The target is a CBS domain-containing protein from Planctomycetia.

Target sequence: MKKHAPHVRDYMTHLPVEAERCETANDGIEIMRRHSIRHIPVMNGSHLVGIVSQRDLLEARVRLGDDFASTSLDQICTTDVLTVSPVDPIDDVARKMLARDAHSAVVVDRGFVVGIFTTSDALRFIANVFGQANS

Starting nanobody, numbered sequentially along the chain: EVQLVESGGGLVQAGGSLRLSCVASGITIAGNQLAWYRQPPGNERDWVATIRNDYTFYADSVKGRFTVSRDNAKNTLYLQMNSLEPEDTATYYCWDRDNFIWGQGTLVTVSS

The two are predicted to dock like this:
Amino acid sequence: MKKHAPHVRDYMTHLPVEAERCETANDGIEIMRRHSIRHIPVMNGSHLVGIVSQRDLLEARVRLGDDFASTSLDQICTTDVLTVSPVDPIDDVARKMLARDAHSAVVVDRGFVVGIFTTSDALRFIANVFGQANS
Amino acid sequence: EVQLVESGGGLVQAGGSLRLSCVASGITIAGNQLAWYRQPPGNERDWVATIRNDYTFYADSVKGRFTVSRDNAKNTLYLQMNSLEPEDTATYYCWDRDNFIWGQGTLVTVSS
Repeated sequence: MKKHAPHVRDYMTHLPVEAERCETANDGIEIMRRHSIRHIPVMNGSHLVGIVSQRDLLEARVRLGDDFASTSLDQICTTDVLTVSPVDPIDDVARKMLARDAHSAVVVDRGFVVGIFTTSDALRFIANVFGQANS
Repeated sequence: EVQLVESGGGLVQAGGSLRLSCVASGITIAGNQLAWYRQPPGNERDWVATIRNDYTFYADSVKGRFTVSRDNAKNTLYLQMNSLEPEDTATYYCWDRDNFIWGQGTLVTVSS
């Protein structure tokens, strides 16, 4: 187990879609609902701007009131994003998340977003690995 | 050879219509997140429309006038542009998010 620390790509959440930075908060809600996801990368073309979470949208709805629905995602998303490689070991990724008080890390391969590793993903790994025999 | 090739651009009078095509070769676009962007002369590239599975999203400036669609049998993404305005003048690009590839662009000029 210790000698074969899994790569983050093996336990990350695969995000099937991305949002464009000028799409609205309502678009973000619809994307999350239609794809049953809680995080969306926010892009400017092929360039990562940030990540928007379901929590970000809920908090923004309270803060923005009537302006929420039409507010662009780049005004809501988290822009100080921890990025990691698909082959980074998950314990290294977890240490980086703790050091930055980050709840997620965006997994980038050759400049492209391929997934996200969240605190929920880390908990799922722990539950699965230690819930099996020999934990 | 993997590529996206846009066509259908040209000169059109205000109020007119054009249909852009983006033909993929060397890759399959079925099920992918595909988008149209445009770059007006001397300006940054702006998002126009995105198709995700079977549903679409549009920039506010084109809602009700533009329709994005795809034909999986022809491996082609379309942009139907109606009620064109001079402000729609730009080079239009298609983008395949899943394969990380841009087309080379097609110029649309809308005259007064």

Every structure and outcome here comes from computation, not from measured binding.

## Round 1: R52I+Y55K+R97H

The binder's Arg52 forms a salt bridge with target Glu23, its Tyr55 hydrogen-bonds to target His35, and its Arg97 pairs with target Glu18. Does the R52I+Y55K+R97H variant hold onto the target as well as the starting design?

Prediction: No, it is expected to hold on less well. No reliable binding pose emerges. Removing positive charges beside acidic residues may be costly, but the substitutions cannot be judged separately. The starting design remains the parent sequence.

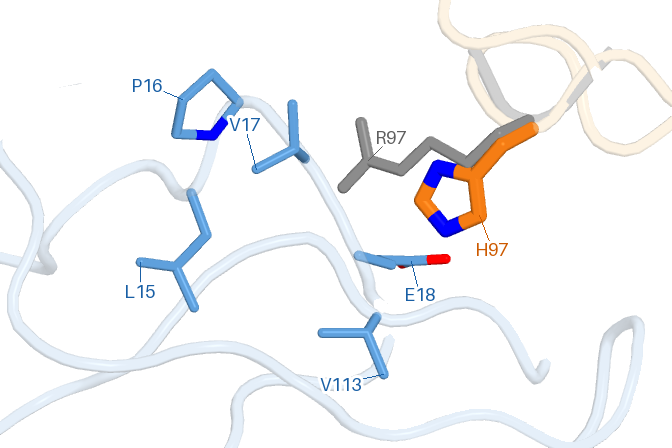
R97H, overlaid on the parent's pose near target Leu15 and Glu18, with the old side chain gray, the new one orange and target residues blue. The close-ups each come from a single predicted structure, whose polar contacts are dashed; the description keeps to bonds found in a majority of the models.

## Round 2: Y55F

Binder Tyr55, in CDR2, lies against target Arg34 as well as bonding to His35. Can you tell whether Y55F compromises binding?

Prediction: Yes, predicted binding is compromised, and the variant's placement is uncertain. Phenylalanine keeps the ring but lacks the hydroxyl, suggesting that this polar group matters. Tyr55 stays.

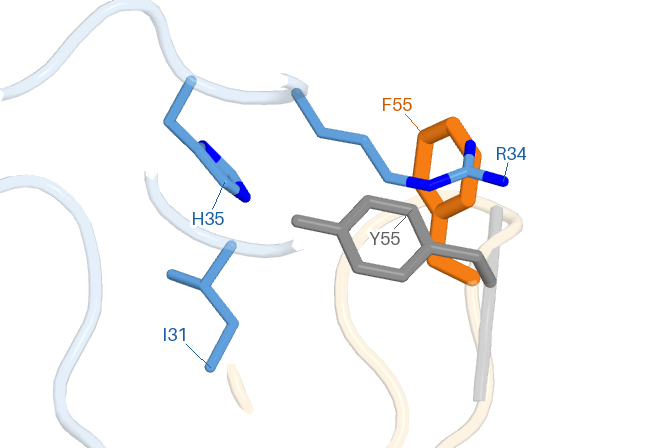
Y55F, overlaid on the parent's pose near target Arg34 and His35.

## Round 3: F57L

Binder Phe57, also in CDR2, rests on Asp27 in a target helix. Would F57L count as an affinity-maturing change?

Prediction: No, it erodes predicted affinity. With no dependable pose, the reason is tentative: in this parent sequence, a branched side chain may cover the helix less well than a flat ring. The substitution is dropped.

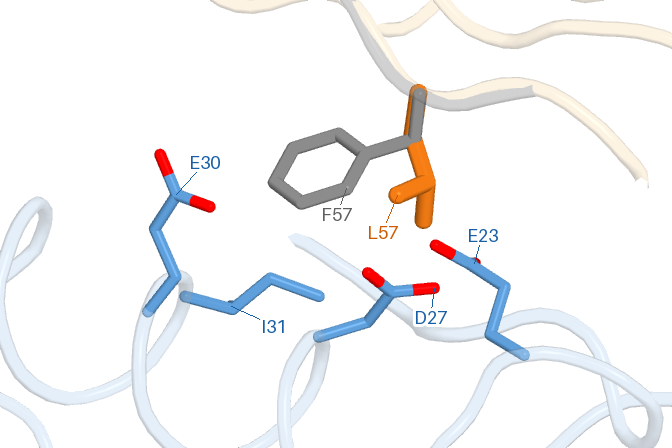
F57L, overlaid on the parent's pose near target Asp27 and Ile31.

## Round 4: F57Y

F57Y adds a hydroxyl to the binder ring that touches target Asp27. Is it predicted to strengthen or weaken binding?

Prediction: It is predicted to strengthen it. Tyr57 keeps the Asp27 contact, reaches target Ile31 and hydrogen-bonds to target Arg34. This mix of packing and polarity probably suits the partly charged helix, although binder Tyr55 loses its bond to His35. F57Y joins the parent sequence.

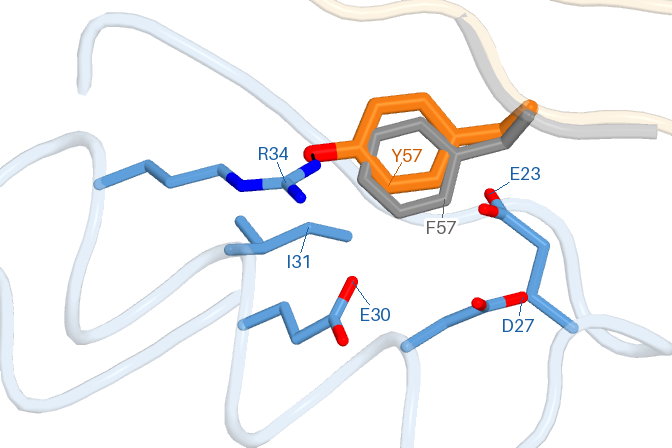
F57Y beside target Asp27, Ile31 and Arg34.

## Round 5: R52S+N53Y+Y57L

Binder Arg52 touches target Val17 and Ile31 and bonds to Glu23 and the Glu18 backbone. Binder Asn53 rests on target His35, and Tyr57 on the neighbouring stretch of helix. Does R52S+N53Y+Y57L hold on as well as the parent sequence?

Prediction: No, its modelled hold is far weaker, and it has no well-defined position on the target. Serine lacks arginine's reach and charge, and leucine cannot make tyrosine's hydrogen bond, but any of the substitutions could contribute. None is kept.

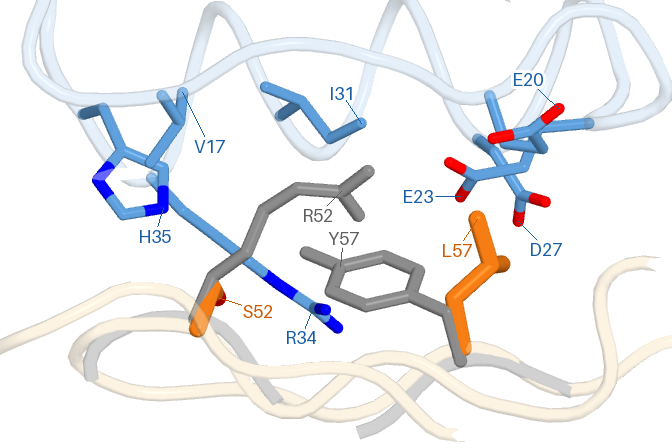
R52S and Y57L, overlaid on the parent's pose near target Glu23, Asp27 and Arg34.

## Round 6: Y55F

In the present parent sequence, binder Tyr55 leans on target Arg34 without bonding to His35. Does Y55F compromise binding in this setting?

Prediction: Yes, computed binding suffers, and the pose is unresolved. The contacts do not explain this, since the hydroxyl had no steady hydrogen bond to the target to lose. Tyrosine is retained.

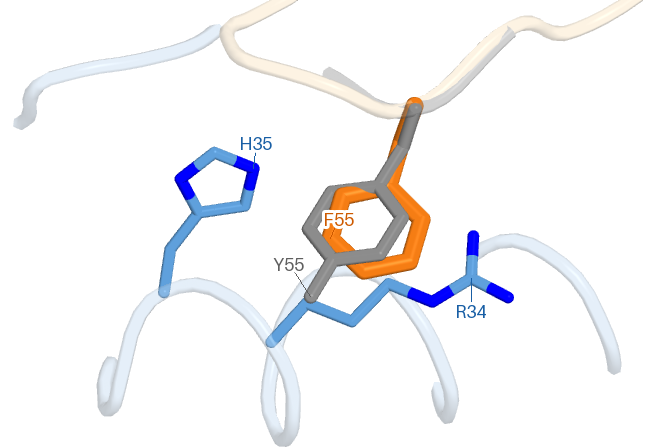
Y55F, overlaid on the Tyr57 parent's pose near target Arg34 and His35.

## Round 7: R52N+D54E+Y57F

Binder Arg52 pairs with target Glu23, Asp54 has no consistent partner on the target, and Tyr57 bonds to target Arg34. Would R52N+D54E+Y57F mature affinity?

Prediction: No, predicted affinity falls, and no convincing complex is found. Y57F reverses an earlier gain and R52N removes a charge, so either may contribute, while the effect of D54E is unknown. The parent sequence is unchanged.

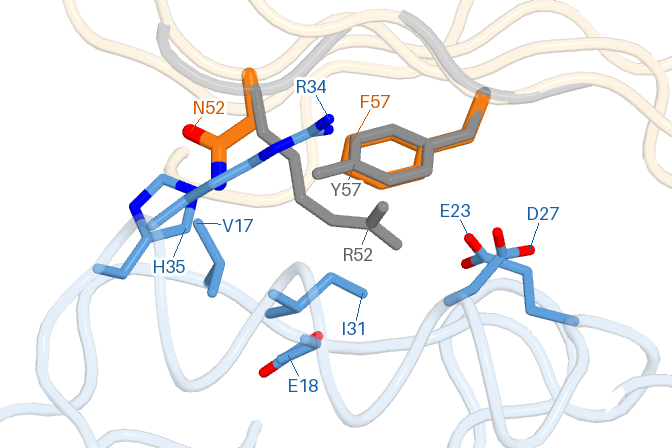
R52N and Y57F, overlaid on the parent's pose near target Glu18, Glu23 and Arg34.

## Round 8: R52Q

Binder Arg52 spans target Val17, Ile31, Glu23 and the Glu18 backbone. Is R52Q alone predicted to strengthen or weaken binding?

Prediction: It is predicted to weaken it greatly, leaving no trustworthy pose. Glutamine can donate hydrogen bonds, but it is shorter and neutral. The site probably needs arginine's length and positive charge, consistent with the losses in every earlier variant that replaced it. Arg52 stays.

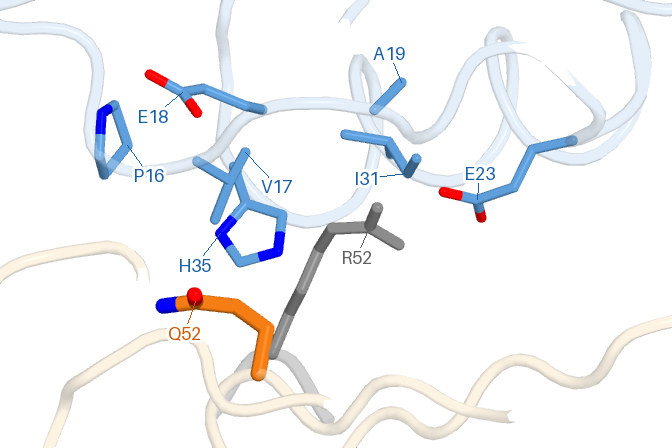
R52Q, overlaid on the parent's pose near target Val17, Glu18, Glu23 and Ile31.

## Round 9: Y57R+D98N+F100Q

Binder Tyr57 contacts target Asp27, Ile31 and Arg34. In CDR3, Asp98 makes no lasting contact, and Phe100 sits against target Phe112. Does Y57R+D98N+F100Q hold on as well as the parent sequence?

Prediction: Yes, and it is expected to hold far better. Arg57 touches target Glu23 and forms a salt bridge with Asp27, though it lies near the like charge of Arg34. Asn98 grazes target Leu15. Gln100 still meets Phe112 and adds a hydrogen bond to the backbone of target Val113, which phenylalanine's side chain cannot make.

Elsewhere, binder Asp54 pairs with Arg34 and Tyr55 regains His35, while binder Gln33 and Arg52 leave Val17 and Arg97 loses its bond to the Leu15 backbone. Better polar matching may explain the gain, but no single substitution can claim it. All three enter the parent sequence.

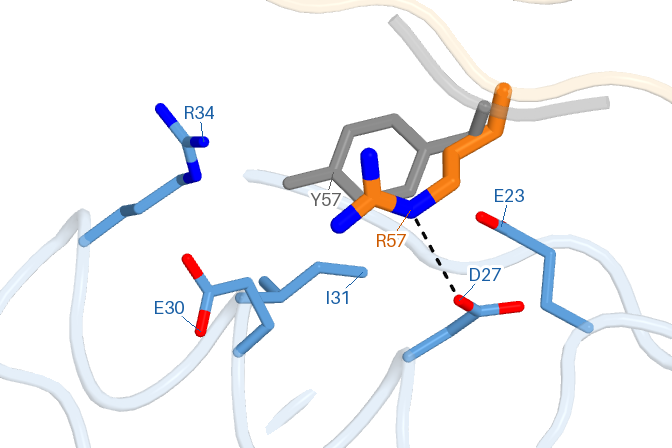
Y57R beside target Glu23, Asp27 and Arg34.

## Round 10: D54N+R57F+R97P

Binder Asp54, Arg57 and Arg97 form salt bridges with target Arg34, Asp27 and Glu18, respectively. Arg97 also bonds to the backbone of target Pro16 and Val113. Can you tell whether D54N+R57F+R97P compromises binding?

Prediction: Yes, predicted binding is severely compromised, and the binder cannot be placed with confidence. All these charges disappear, and proline may also distort CDR3, so the cause cannot be singled out. The variant is discarded.

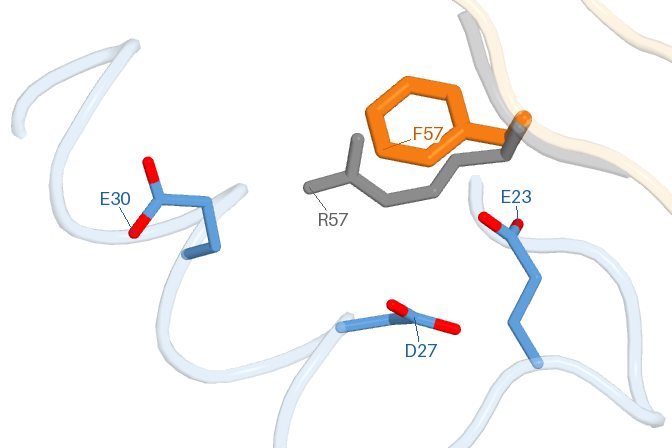
R57F, overlaid on the parent's pose near target Glu23, Asp27 and Glu30.

## Round 11: R57S

Binder Arg57 touches target Glu23 and pairs with Asp27, close to the positive Arg34. Would R57S be an affinity-maturing change?

Prediction: No, predicted affinity stays about flat. Ser57 hydrogen-bonds to Glu23, and binder Tyr55 shifts from target His35 to Asp27 and Glu30, bonding to Asp27. These contacts, with relief from the repulsion, may offset the lost salt bridge. The parent sequence keeps Arg57.

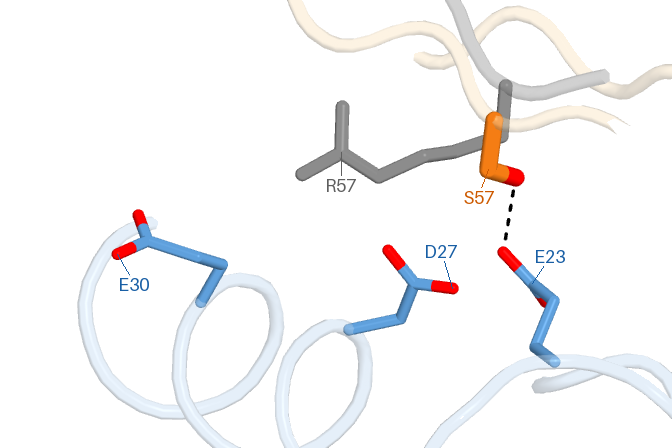
R57S beside target Glu23, Asp27 and Glu30.

## Round 12: Y55V+R97I+N98F

Binder Tyr55 lies on target Arg34 and His35, Arg97 engages target Glu18 and the nearby backbone, and Asn98 just brushes target Leu15. Is Y55V+R97I+N98F predicted to strengthen or weaken binding?

Prediction: It is predicted to weaken it sharply, with no settled pose. These hydrophobic side chains cannot reproduce the hydrogen bonds or the salt bridge, a plausible cause whose parts cannot be separated here. None is carried forward.

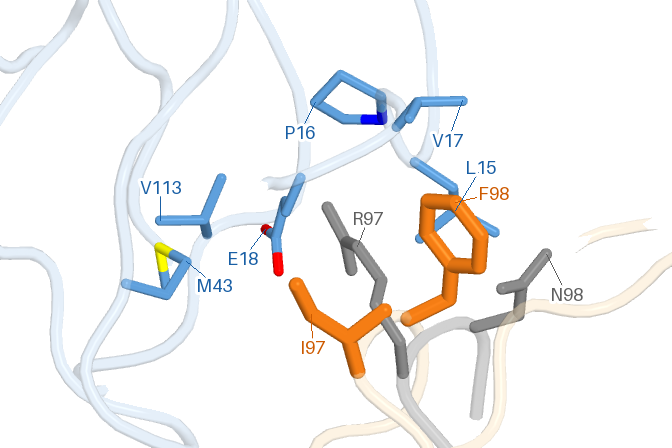
R97I and N98F, overlaid on the parent's pose near target Leu15, Pro16, Glu18 and Val113.

## Round 13: Y55G

Binder Tyr55 covers target Arg34 and His35 and hydrogen-bonds to the histidine. Does the Y55G variant hold on as well as before?

Prediction: No, its computed hold is much weaker. Gly55 makes no stable contact, and a new salt bridge from binder Arg57 to target Glu23 does not compensate. Together with the phenylalanine results, this suggests that the whole tyrosine side chain is useful, so it stays.

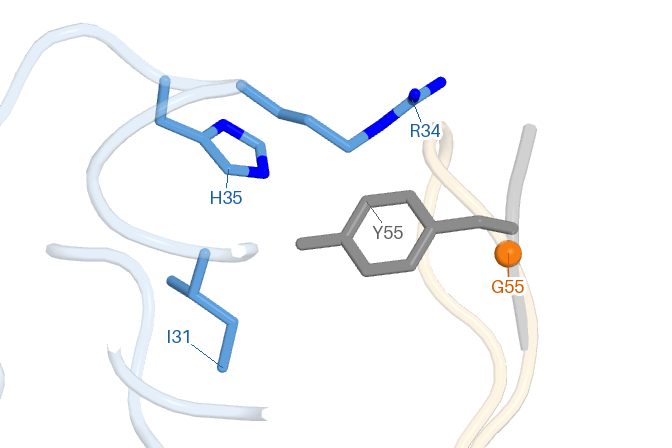
Y55G beside target Ile31, Arg34 and His35.

## Round 14: R57F

R57F, now on its own, replaces the binder arginine that touches target Glu23 and pairs with Asp27. Does it compromise binding?

Prediction: No, predicted binding is essentially intact. Phe57 lies along target Asp27, Glu30 and Ile31, while binder Asp54 loses its salt bridge to Arg34. Packing seems to replace charge pairing. This suggests that round 9 owes much to its CDR3 substitutions, and that round 10's loss involves D54N or R97P. With no clear gain, Arg57 remains.

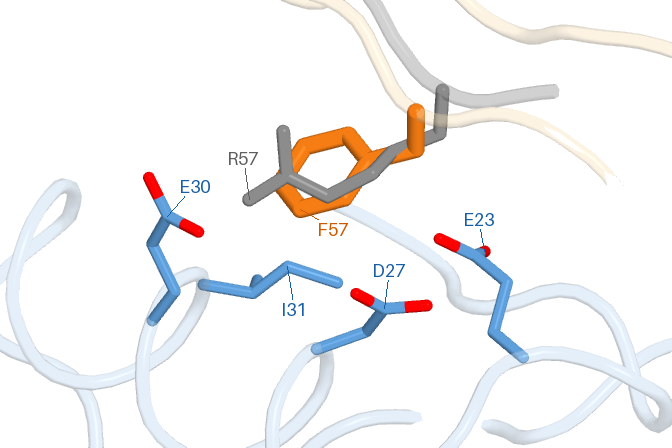
R57F beside target Asp27, Glu30 and Ile31.

## Round 15: N98S

Binder Asn98 makes only glancing contact with target Leu15. Would N98S mature affinity?

Prediction: No, it lowers predicted affinity. Ser98 has no regular target contact, and neighbouring Arg97 loses both its contact with Leu15 and its bond to the Pro16 backbone. Asparagine may therefore act indirectly, by positioning the arginine. Asn98 is kept.

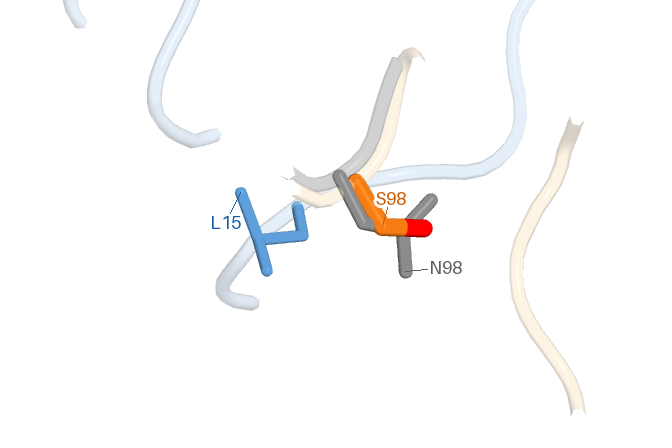
N98S beside target Leu15.

## Round 16: N53S+D54Y+R97L

Binder Asn53 skims target His35, Asp54 pairs with target Arg34, and Arg97 bonds to target Glu18 and the backbone of Pro16 and Val113. Is N53S+D54Y+R97L predicted to strengthen or weaken binding?

Prediction: It is predicted to weaken it greatly, and the complex is poorly defined. Losing Arg97's polar network is a likely factor, though the bulky Tyr54 or the shorter Ser53 may contribute. The parent sequence stands.

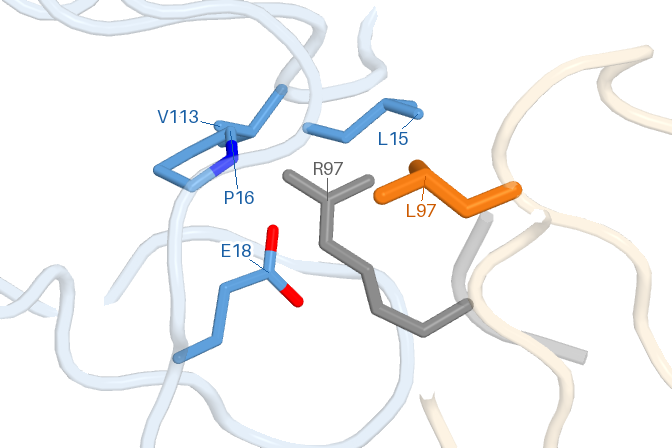
R97L, overlaid on the parent's pose near target Leu15, Pro16, Glu18 and Val113.

## What the target wants

The best design is the round 9 variant, carrying F57R+D98N+F100Q relative to the start. Its interface is modelled with confidence, and its predicted binding is far better.

Final sequence: EVQLVESGGGLVQAGGSLRLSCVASGITIAGNQLAWYRQPPGNERDWVATIRNDYTRYADSVKGRFTVSRDNAKNTLYLQMNSLEPEDTATYYCWDRNNQIWGQGTLVTVSS

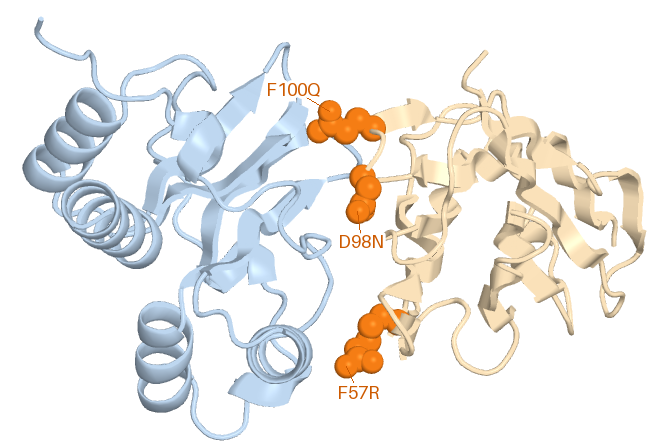
The final complex, with the target pale blue, the binder pale orange and side chains that differ from the start as orange spheres.

The predictions favor long, positive side chains facing the target's acidic loop: binder Arg52 at Glu23 and Arg97 at Glu18. Arg52 has the firmer support, since Arg97 was only replaced alongside other residues. They also favor tyrosine at binder position 55, against target Arg34 and His35, and the polar CDR3 pair of Asn98, which appears to support Arg97, and Gln100, which reaches the target's Val113 backbone.

Binder position 57 depends on context. Tyrosine beats phenylalanine and leucine in the starting design, while arginine, serine and phenylalanine are comparable in the final one. Binder Gln33, Tyr37, Trp47, Trp95 and Trp102 also contact the target but are untested.

The predictions argue against shortening and neutralizing Arg52, removing Tyr55's hydroxyl or ring, trimming Asn98 to serine, and trading several polar contacts for hydrophobic side chains at once.